Nanobody mutations against a Rieske domain-containing protein

The target is a Rieske domain-containing protein from Microbacterium.

Target sequence: MTLVARPETDRPETAAPAAGSASGWVRVCALSDLEVERGRAALLGGATQVALFLLTDGTVRAVSNYDPYGGANVLSRGIVGTKSLGNTATPSGNTPPGYSDDDGAREDVPTIASPLHKQAWDLRTGMVVETQGKDARDIPVFPVAVSDGDVYIKWDGARS

Starting nanobody: EVQLVESGGGVVQPGGSLRLSCAASGFTISSNIMYWYRQAAGIERELIASINFLGRTNYVKSVKGRFTISRDNSENTMYLQMNSLRAEDTGLYYCAKMAVFYADEEYGAYPSKDYWGQGTLVTVSS

This is the structural model for those sequences.
């Protein structure tokens, strides 16, 4: 099921401020259209497919739906997971187990694994974290905002 | 049109319990991230608890294990159950609604809110 985004043509200036420009935000769907850890495809401007993921912490992430290894728009159908990145912020082996703050110190990142060949990407950055023995191929990510139950993606093509 | 009304504050002895309510109108609680803040005299408001779209809760260390945030979506009302109250819990308690939640970490885990209730006073005294 593919959600069809409509450009936000009259986004009010009273919308909450963003760290960057408020322009370029496109409403994609209602938050209620998303299901935890199940991807949804969305079509921006009739041509750009993105994959949306509602995560268990309530965060919504958006990446390109295109799998650069498989050559198809399928990432919304993949498996959401987590991966501990190679930054071993955990102190030396003598650190007590209760010392680390898993809530704030540990860097587990949400991932999406392609259903085709199981490459996987960090949903926050689009950086590949599992190549299955191939060269690295990152994917585009899109900033996401949620306001009053609506999901927005920052996308430059909204002005075309 | 957005309104938040806190209630349930009062005077309680140390070790006691209170349940605060935050009745919302003009928006749907389950579609927003909701917060509880408190303010003691002479101190800035501090965030103490949050509940997100999925019902996931977070607490600051000073209240974790003693306070429980919850919501009733059919009544559009959020609650704060406060147990094992201490004198330092005395203050004015506010609920808040975030106007926009940004996924990027540069916006922080506790973004500023646009809407506040008027507060309900909790006094913990022997």
């Amino acid at each position: 099921m593919t959600l069809v985004a409509r450009p936000e043509t009259d986004r009010p200036e009273t919308a909450a401020p963003a760290a960057g420009s408020a322009s370029g935000w496109v409403r994609v769907c209602a938050l209620s259209d998303l299901e935890v850890e199940r991807g949804r495809a969305a079509l921006l401007g009739g041509a750009t497919q993105v994959a949306l993921f509602l995560l268990t912490d309530g965060t919504v992430r958006a990446v390109s739906n295109y799998d650069p290894y498989g050559g198809a728009n399928v990432l919304s159908r993949g498996i959401v997971g987590t991966k501990s990145l190679g930054n071993t912020a955990t102190p030396s082996g003598n650190t007590p187990p209760g010392y680390s703050d898993d809530d704030g110190a540990r860097e587990d990142v949400p991932t999406i694994a392609s259903p085709l060949h199981k490459q996987a990407w960090d949903l926050r950055t689009g950086m590949v974290v599992e190549t299955q023995g191939k060269d690295a191929r990152d994917i585009p990510v899109f900033p996401v905002a949620v306001s009053d139950g609506d999901v927005y993606i920052k996308w430059d093509g909204a002005r075309s | 049109e957005v309104q938040l009304v806190e209630s349930g504050g009062g005077v309680v002895q140390p070790g006691g319990s209170l349940r605060l309510s935050c009745a919302a109108s003009g928006f749907t609680i389950s579609s927003n991230i909701m917060y509880w803040y408190r303010q003691a005299a002479g101190i800035e408001r501090e965030l103490i608890a949050s509940i997100n779209f999925l019902g996931r809760t977070n607490y600051v260390k000073s209240v974790k294990g003693r306070f429980t945030i919850s919501r009733d979506n059919s009544e559009n009302t959020m609650y704060l159950q406060m147990n094992s109250l201490r004198a330092e819990d005395t203050g004015l308690y506010y609920c808040a609604k975030m106007a926009v939640f940004y996924a990027d970490e540069e916006y922080g885990a506790y973004p500023s809110k646009d809407y506040w209730g008027q507060g309900t006073l909790v006094t913990v005294s022997s």

Every structure and outcome here is a computed prediction, and no binding has been measured.

What does F53->S do in the nanobody's CDR2, where the phenylalanine rests against target L31 and G58? It brings a predicted loss, and the starting design remains the current lead. The mutant cannot be placed reliably on the target, probably because a small polar serine cannot cover the same nonpolar surface.

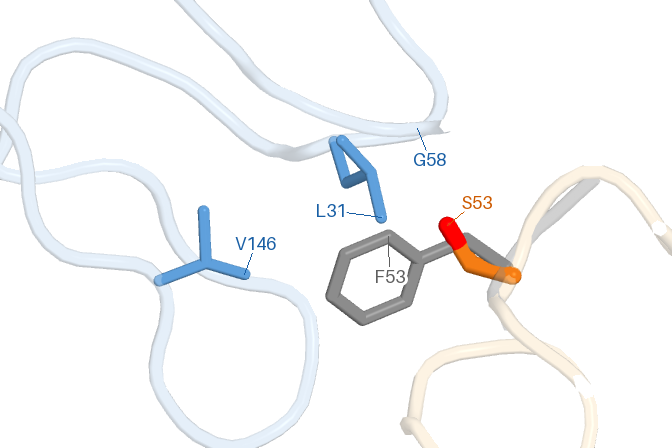
F53->S laid onto the earlier pose, with the old side chain gray, the new one orange and target L31, G58 and V146 blue. Each close-up shows one of several predicted models, with close polar atoms joined by dashes; the discussion ignores those that don't recur across predictions.

How about N32->M in CDR1, where asparagine only grazes target D148? This too is a predicted loss, with no dependable binding arrangement. A polar side chain may suit the nearby aspartate better, though so light a contact explains little.

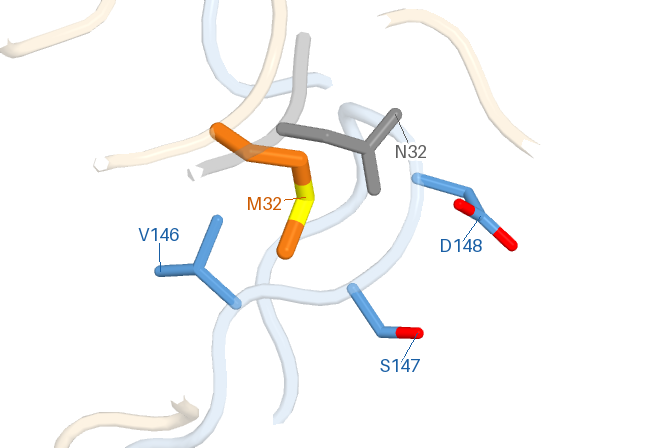
N32->M beside target V146, S147 and D148.

What happens when F53->W joins the CDR3 mutations E105->P and D114->F? Only F53 has steady partners beforehand, target L31 and G58. The predicted gain is large, and this mutant becomes the current lead. In a shifted pose, W53 keeps both partners, reaches target V146 and hydrogen-bonds to the G58 backbone. P105 meets target P91, F114 meets target P96 and P97, and binder K97 loses its salt bridge to target D148. Broader nonpolar contact plausibly helps, but no single mutation can take the credit.

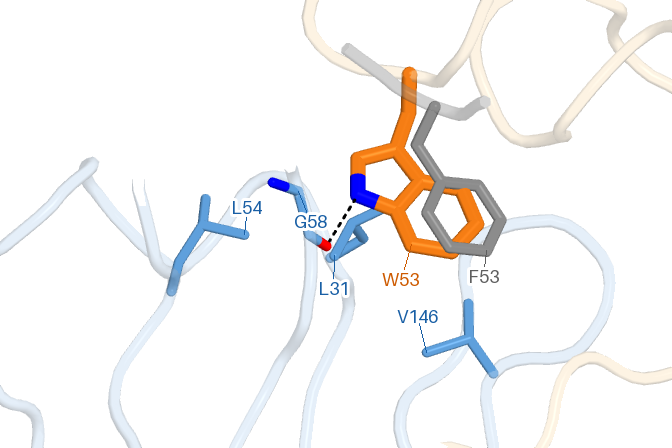
F53->W among target L31, L54, G58 and V146.

What follows from Y102->I in CDR3? The tyrosine lies against target W25, N94 and A145, and its backbone hydrogen-bonds to N94. A predicted loss results. Isoleucine touches target T14 and A145, the pose moves, and backbone hydrogen bonds from the binder to target G149 and R61 disappear. The shorter, branched side chain seems a poor substitute for a ring beside target W25.

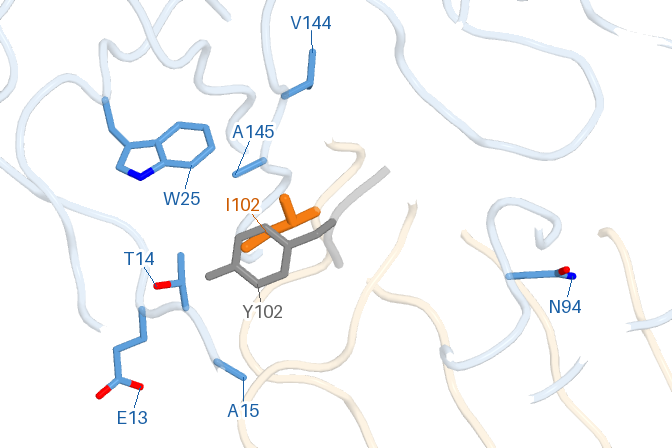
Y102->I with target T14, W25, N94 and A145.

And its neighbor, A103->F? The alanine engages through its backbone, hydrogen-bonding to target R61, G93 and V144. Here there is a predicted gain, and F103 joins the current lead. Of those bonds only the one to V144 stays, but the ring now lies against target T59, V60 and V144. It likely covers strand surface that alanine left exposed, although the pose also adjusts, bringing binder L47 to target P96 and binder S50 to target N94.

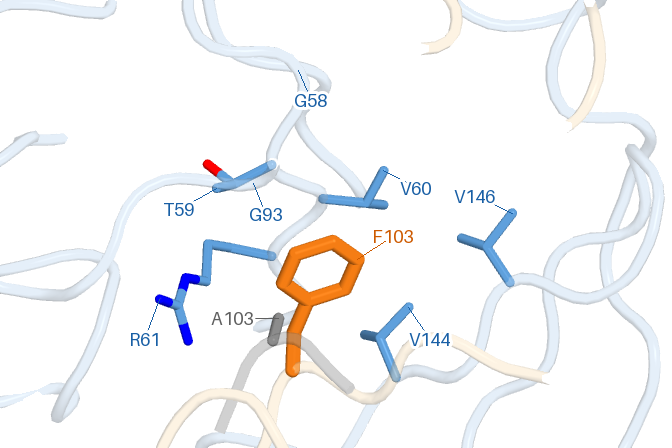
A103->F beside target T59, V60, R61 and V144.

What should we expect from I51->P, at a CDR2 residue that just brushes target N94? The outcome is a large predicted loss, and the nanobody's placement becomes uncertain. Proline removes a backbone hydrogen-bond donor and restricts the chain, so it may distort the support for CDR2.

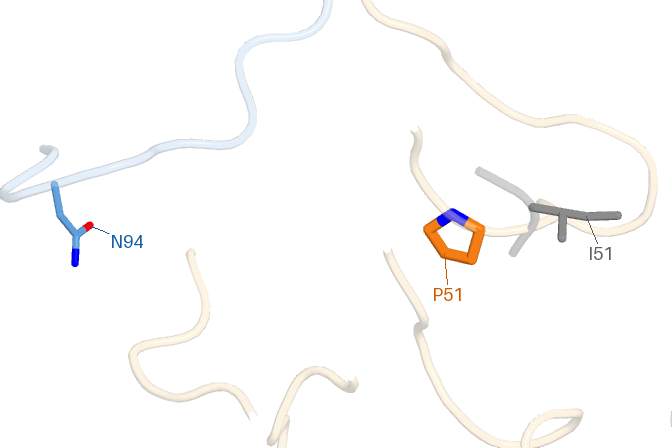
I51->P near target N94.

How do I51->L, W53->L and F103->M fare together? I51 skims target N94, W53 covers target L31, G58 and V146, and F103 covers target T59, V60 and V144. They add up to a predicted loss. With the pose shifted, L51 has no steady partner and L53 loses target G58, hydrogen bond included, while M103 extends to target R61, A145 and V146. Giving up the rings may be the cost, but the three effects cannot be separated.

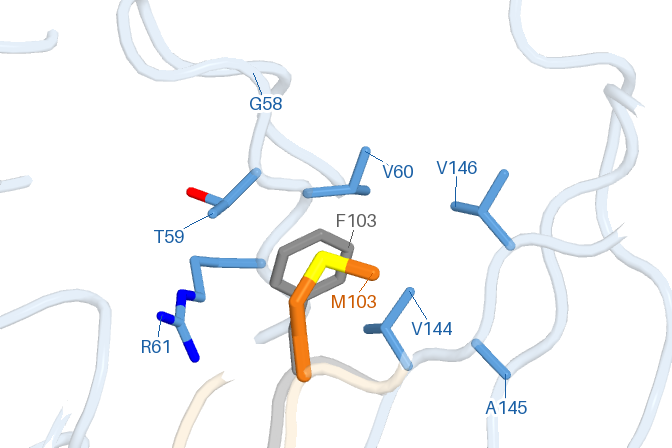
F103->M among target T59, V60, R61, V144, A145 and V146.

What about Y35->F, W53->M and S112->M? Y35 in CDR1 leans on target P96, W53 holds its patch around target G58, and S112 in CDR3 lightly meets target R11 and E13. A large loss is predicted, with no trustworthy pose to inspect. Removing tryptophan's broad ring and hydrogen-bond donor is one plausible cause, though either companion could contribute.

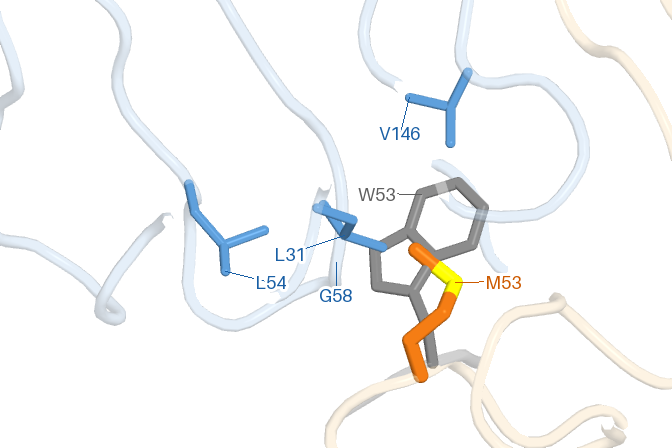
W53->M with target L31, L54, G58 and V146.

Suppose CDR3 takes F103->V, P111->Y and S112->Y: what then? F103 sits on target T59, V60 and V144, P111 touches target P97, and S112 grazes target R11 and E13. Again the predicted loss is large, and no convincing complex emerges. Valine may be too short, or the two tyrosines may crowd the loop; this mutant cannot tell us which.

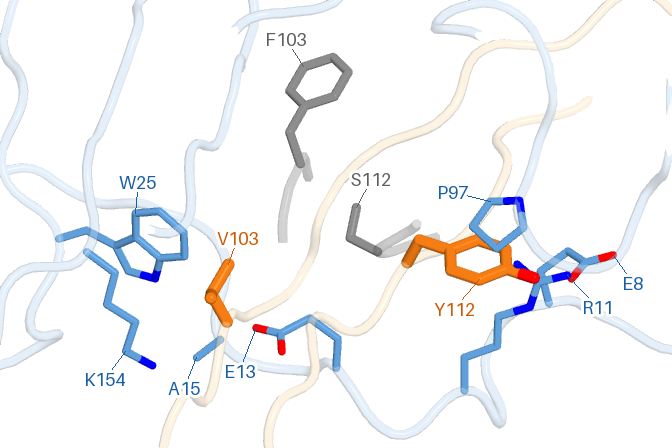
F103->V and S112->Y laid onto the earlier pose, with target R11, E13, W25 and P97.

Which way does F101->L go? This CDR3 phenylalanine touches target G93 and pairs its backbone with target V146. It comes out as a predicted loss. Leucine keeps the backbone bond but meets target P96 and Y99, while binder Y35 and L47 leave P96. The ring may help set the nanobody's orientation, though the contacts give no clear explanation.

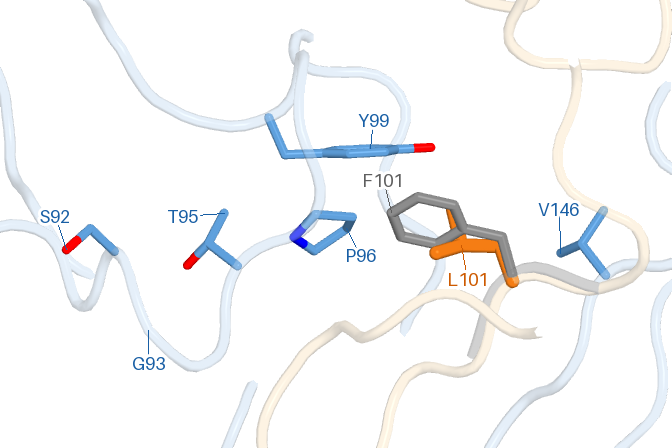
F101->L near target G93, P96, Y99 and V146.

What comes of M98->P, early in CDR3, where methionine rests against target P96? It yields a large predicted gain and is carried into the current lead. Proline itself has no steady target contact. As the pose shifts, binder Y107 settles against target P12 and binder Y110 hydrogen-bonds to that residue's backbone, while binder Y35, L47 and S50 give up contacts at target P96 and N94. The benefit is presumably indirect, with proline holding CDR3 in a favorable shape.

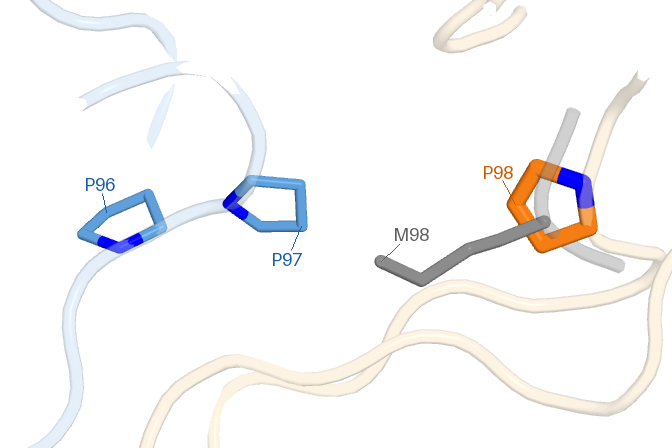
M98->P near target P96 and P97.

How does the design respond to V100->D, at a CDR3 valine nestled against target P17 and A145? With a large predicted loss. The nanobody adopts a different pose, in which aspartate finds no steady partner. Burying a charge against proline and alanine would probably be costly.

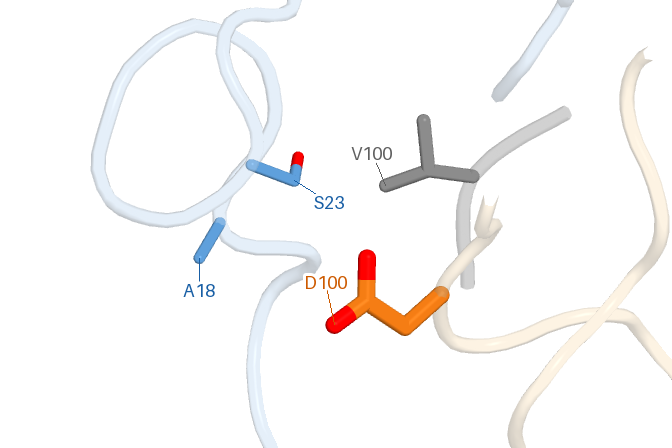
V100->D with the old binder laid onto the new pose, showing target A18 and S23.

What if S50->I, Y102->Q and F103->L arrive together? S50 in CDR2 now has no steady partner, Y102 hydrogen-bonds to target T14 and lies against target W25 and A145, and F103 still covers target T59, V60 and V144. The mutant suffers a large predicted loss, and its position on the target is unresolved. Removing adjacent aromatic rings is a reasonable suspect, but this mutant alone cannot apportion blame.

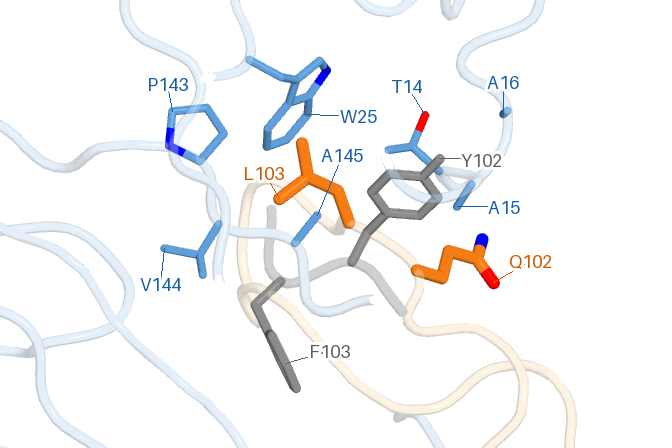
F103->L and Y102->Q with target T14, W25, V144 and A145.

What is the effect of N58->D, at a CDR2 position without a lasting target contact? The prediction is essentially unchanged, so the current lead keeps N58. Aspartate picks up a contact with target L3, apparently too peripheral to matter.

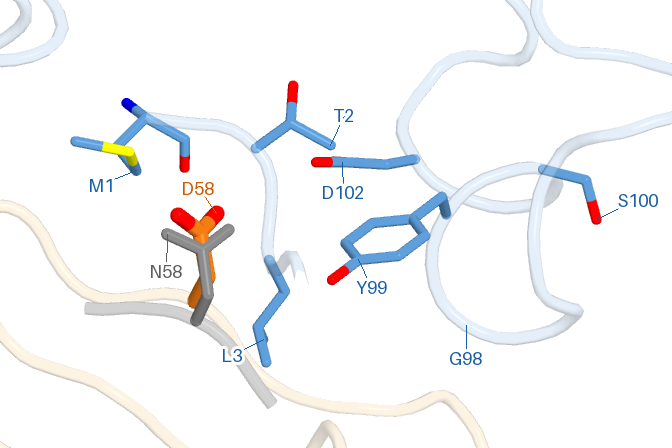
N58->D near target L3, G98 and Y99.

And Y102->Q by itself, replacing the tyrosine that engages target T14, W25 and A145? One mutation is enough for a large predicted loss. In a different pose, glutamine only brushes target R11, E13 and W25. Since neither nonpolar isoleucine nor polar glutamine replaces it, tyrosine's value probably lies in its ring, perhaps aided by its hydroxyl. This mutation could also account for the loss in the triple mutant containing it.

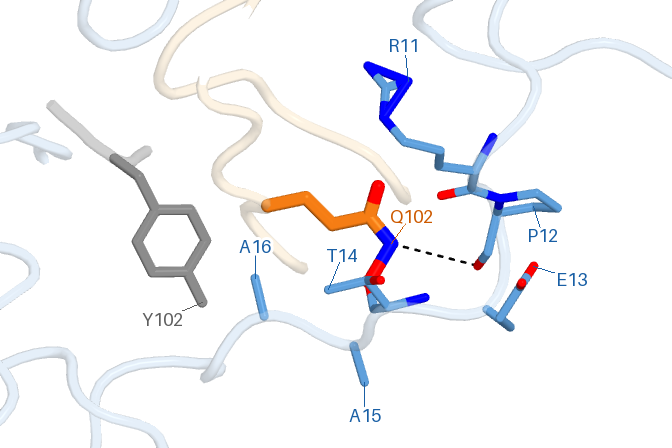
Y102->Q with the old binder laid onto the new pose, showing target R11, E13 and T14.

Where does K113->H leave us, given that this CDR3 lysine scarcely reaches target E13? About level in the prediction, and K113 stays. Histidine hydrogen-bonds to E13, but a bond at the edge of an interface may do little more than replace one with water.

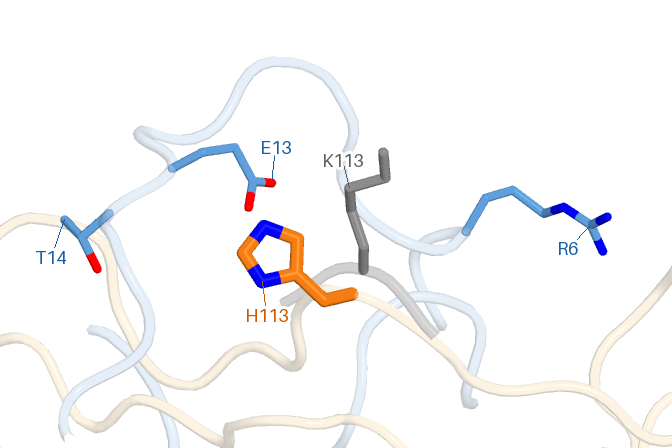
K113->H near target R6, E13 and T14.

The best design overall carries F53->W, M98->P, A103->F, E105->P and D114->F, a large predicted gain over the start with a confidently modelled interface.

Final sequence: EVQLVESGGGVVQPGGSLRLSCAASGFTISSNIMYWYRQAAGIERELIASINWLGRTNYVKSVKGRFTISRDNSENTMYLQMNSLRAEDTGLYYCAKPAVFYFDPEYGAYPSKFYWGQGTLVTVSS

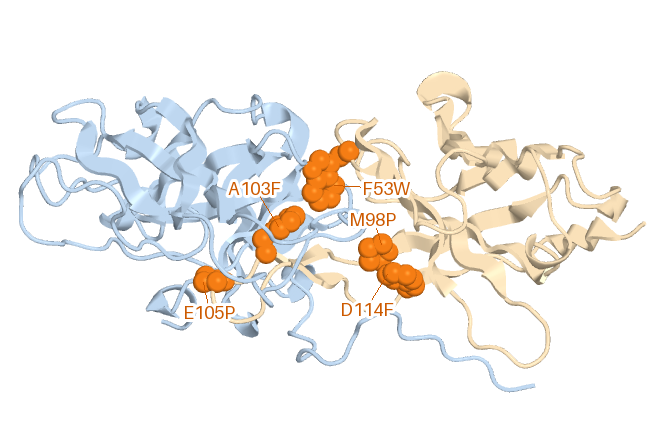
The final complex, with the target pale blue, the binder pale orange and side chains that differ from the start as orange spheres.

So what does this target want from a binder? The predictions favor a CDR3 that pairs its backbone with a target strand, binder F101 with target V146 and binder F103 with target V144. Along that stretch they favor nonpolar valine at binder position 100 against target P17 and A145, phenylalanine at 101, tyrosine at 102 against target T14 and W25, and phenylalanine at 103 over target T59 and V60. Proline at binder position 98 appears to support this loop, whose P105 lies on target V141 to P143 and whose Y107 and Y110 reach target R11 and P12.

In CDR2 they favor a large aromatic at position 53 against target L31, G58 and V146, although tryptophan appears only alongside other mutations. Binder N52, L54 and R56 flank it around target T56 to G58, and in CDR1 a polar N32 hydrogen-bonds to target D148. On the binder, the predictions argue against a negative charge at 100, proline at 51, methionine at 32, and removing the rings at 53 and 101 to 103.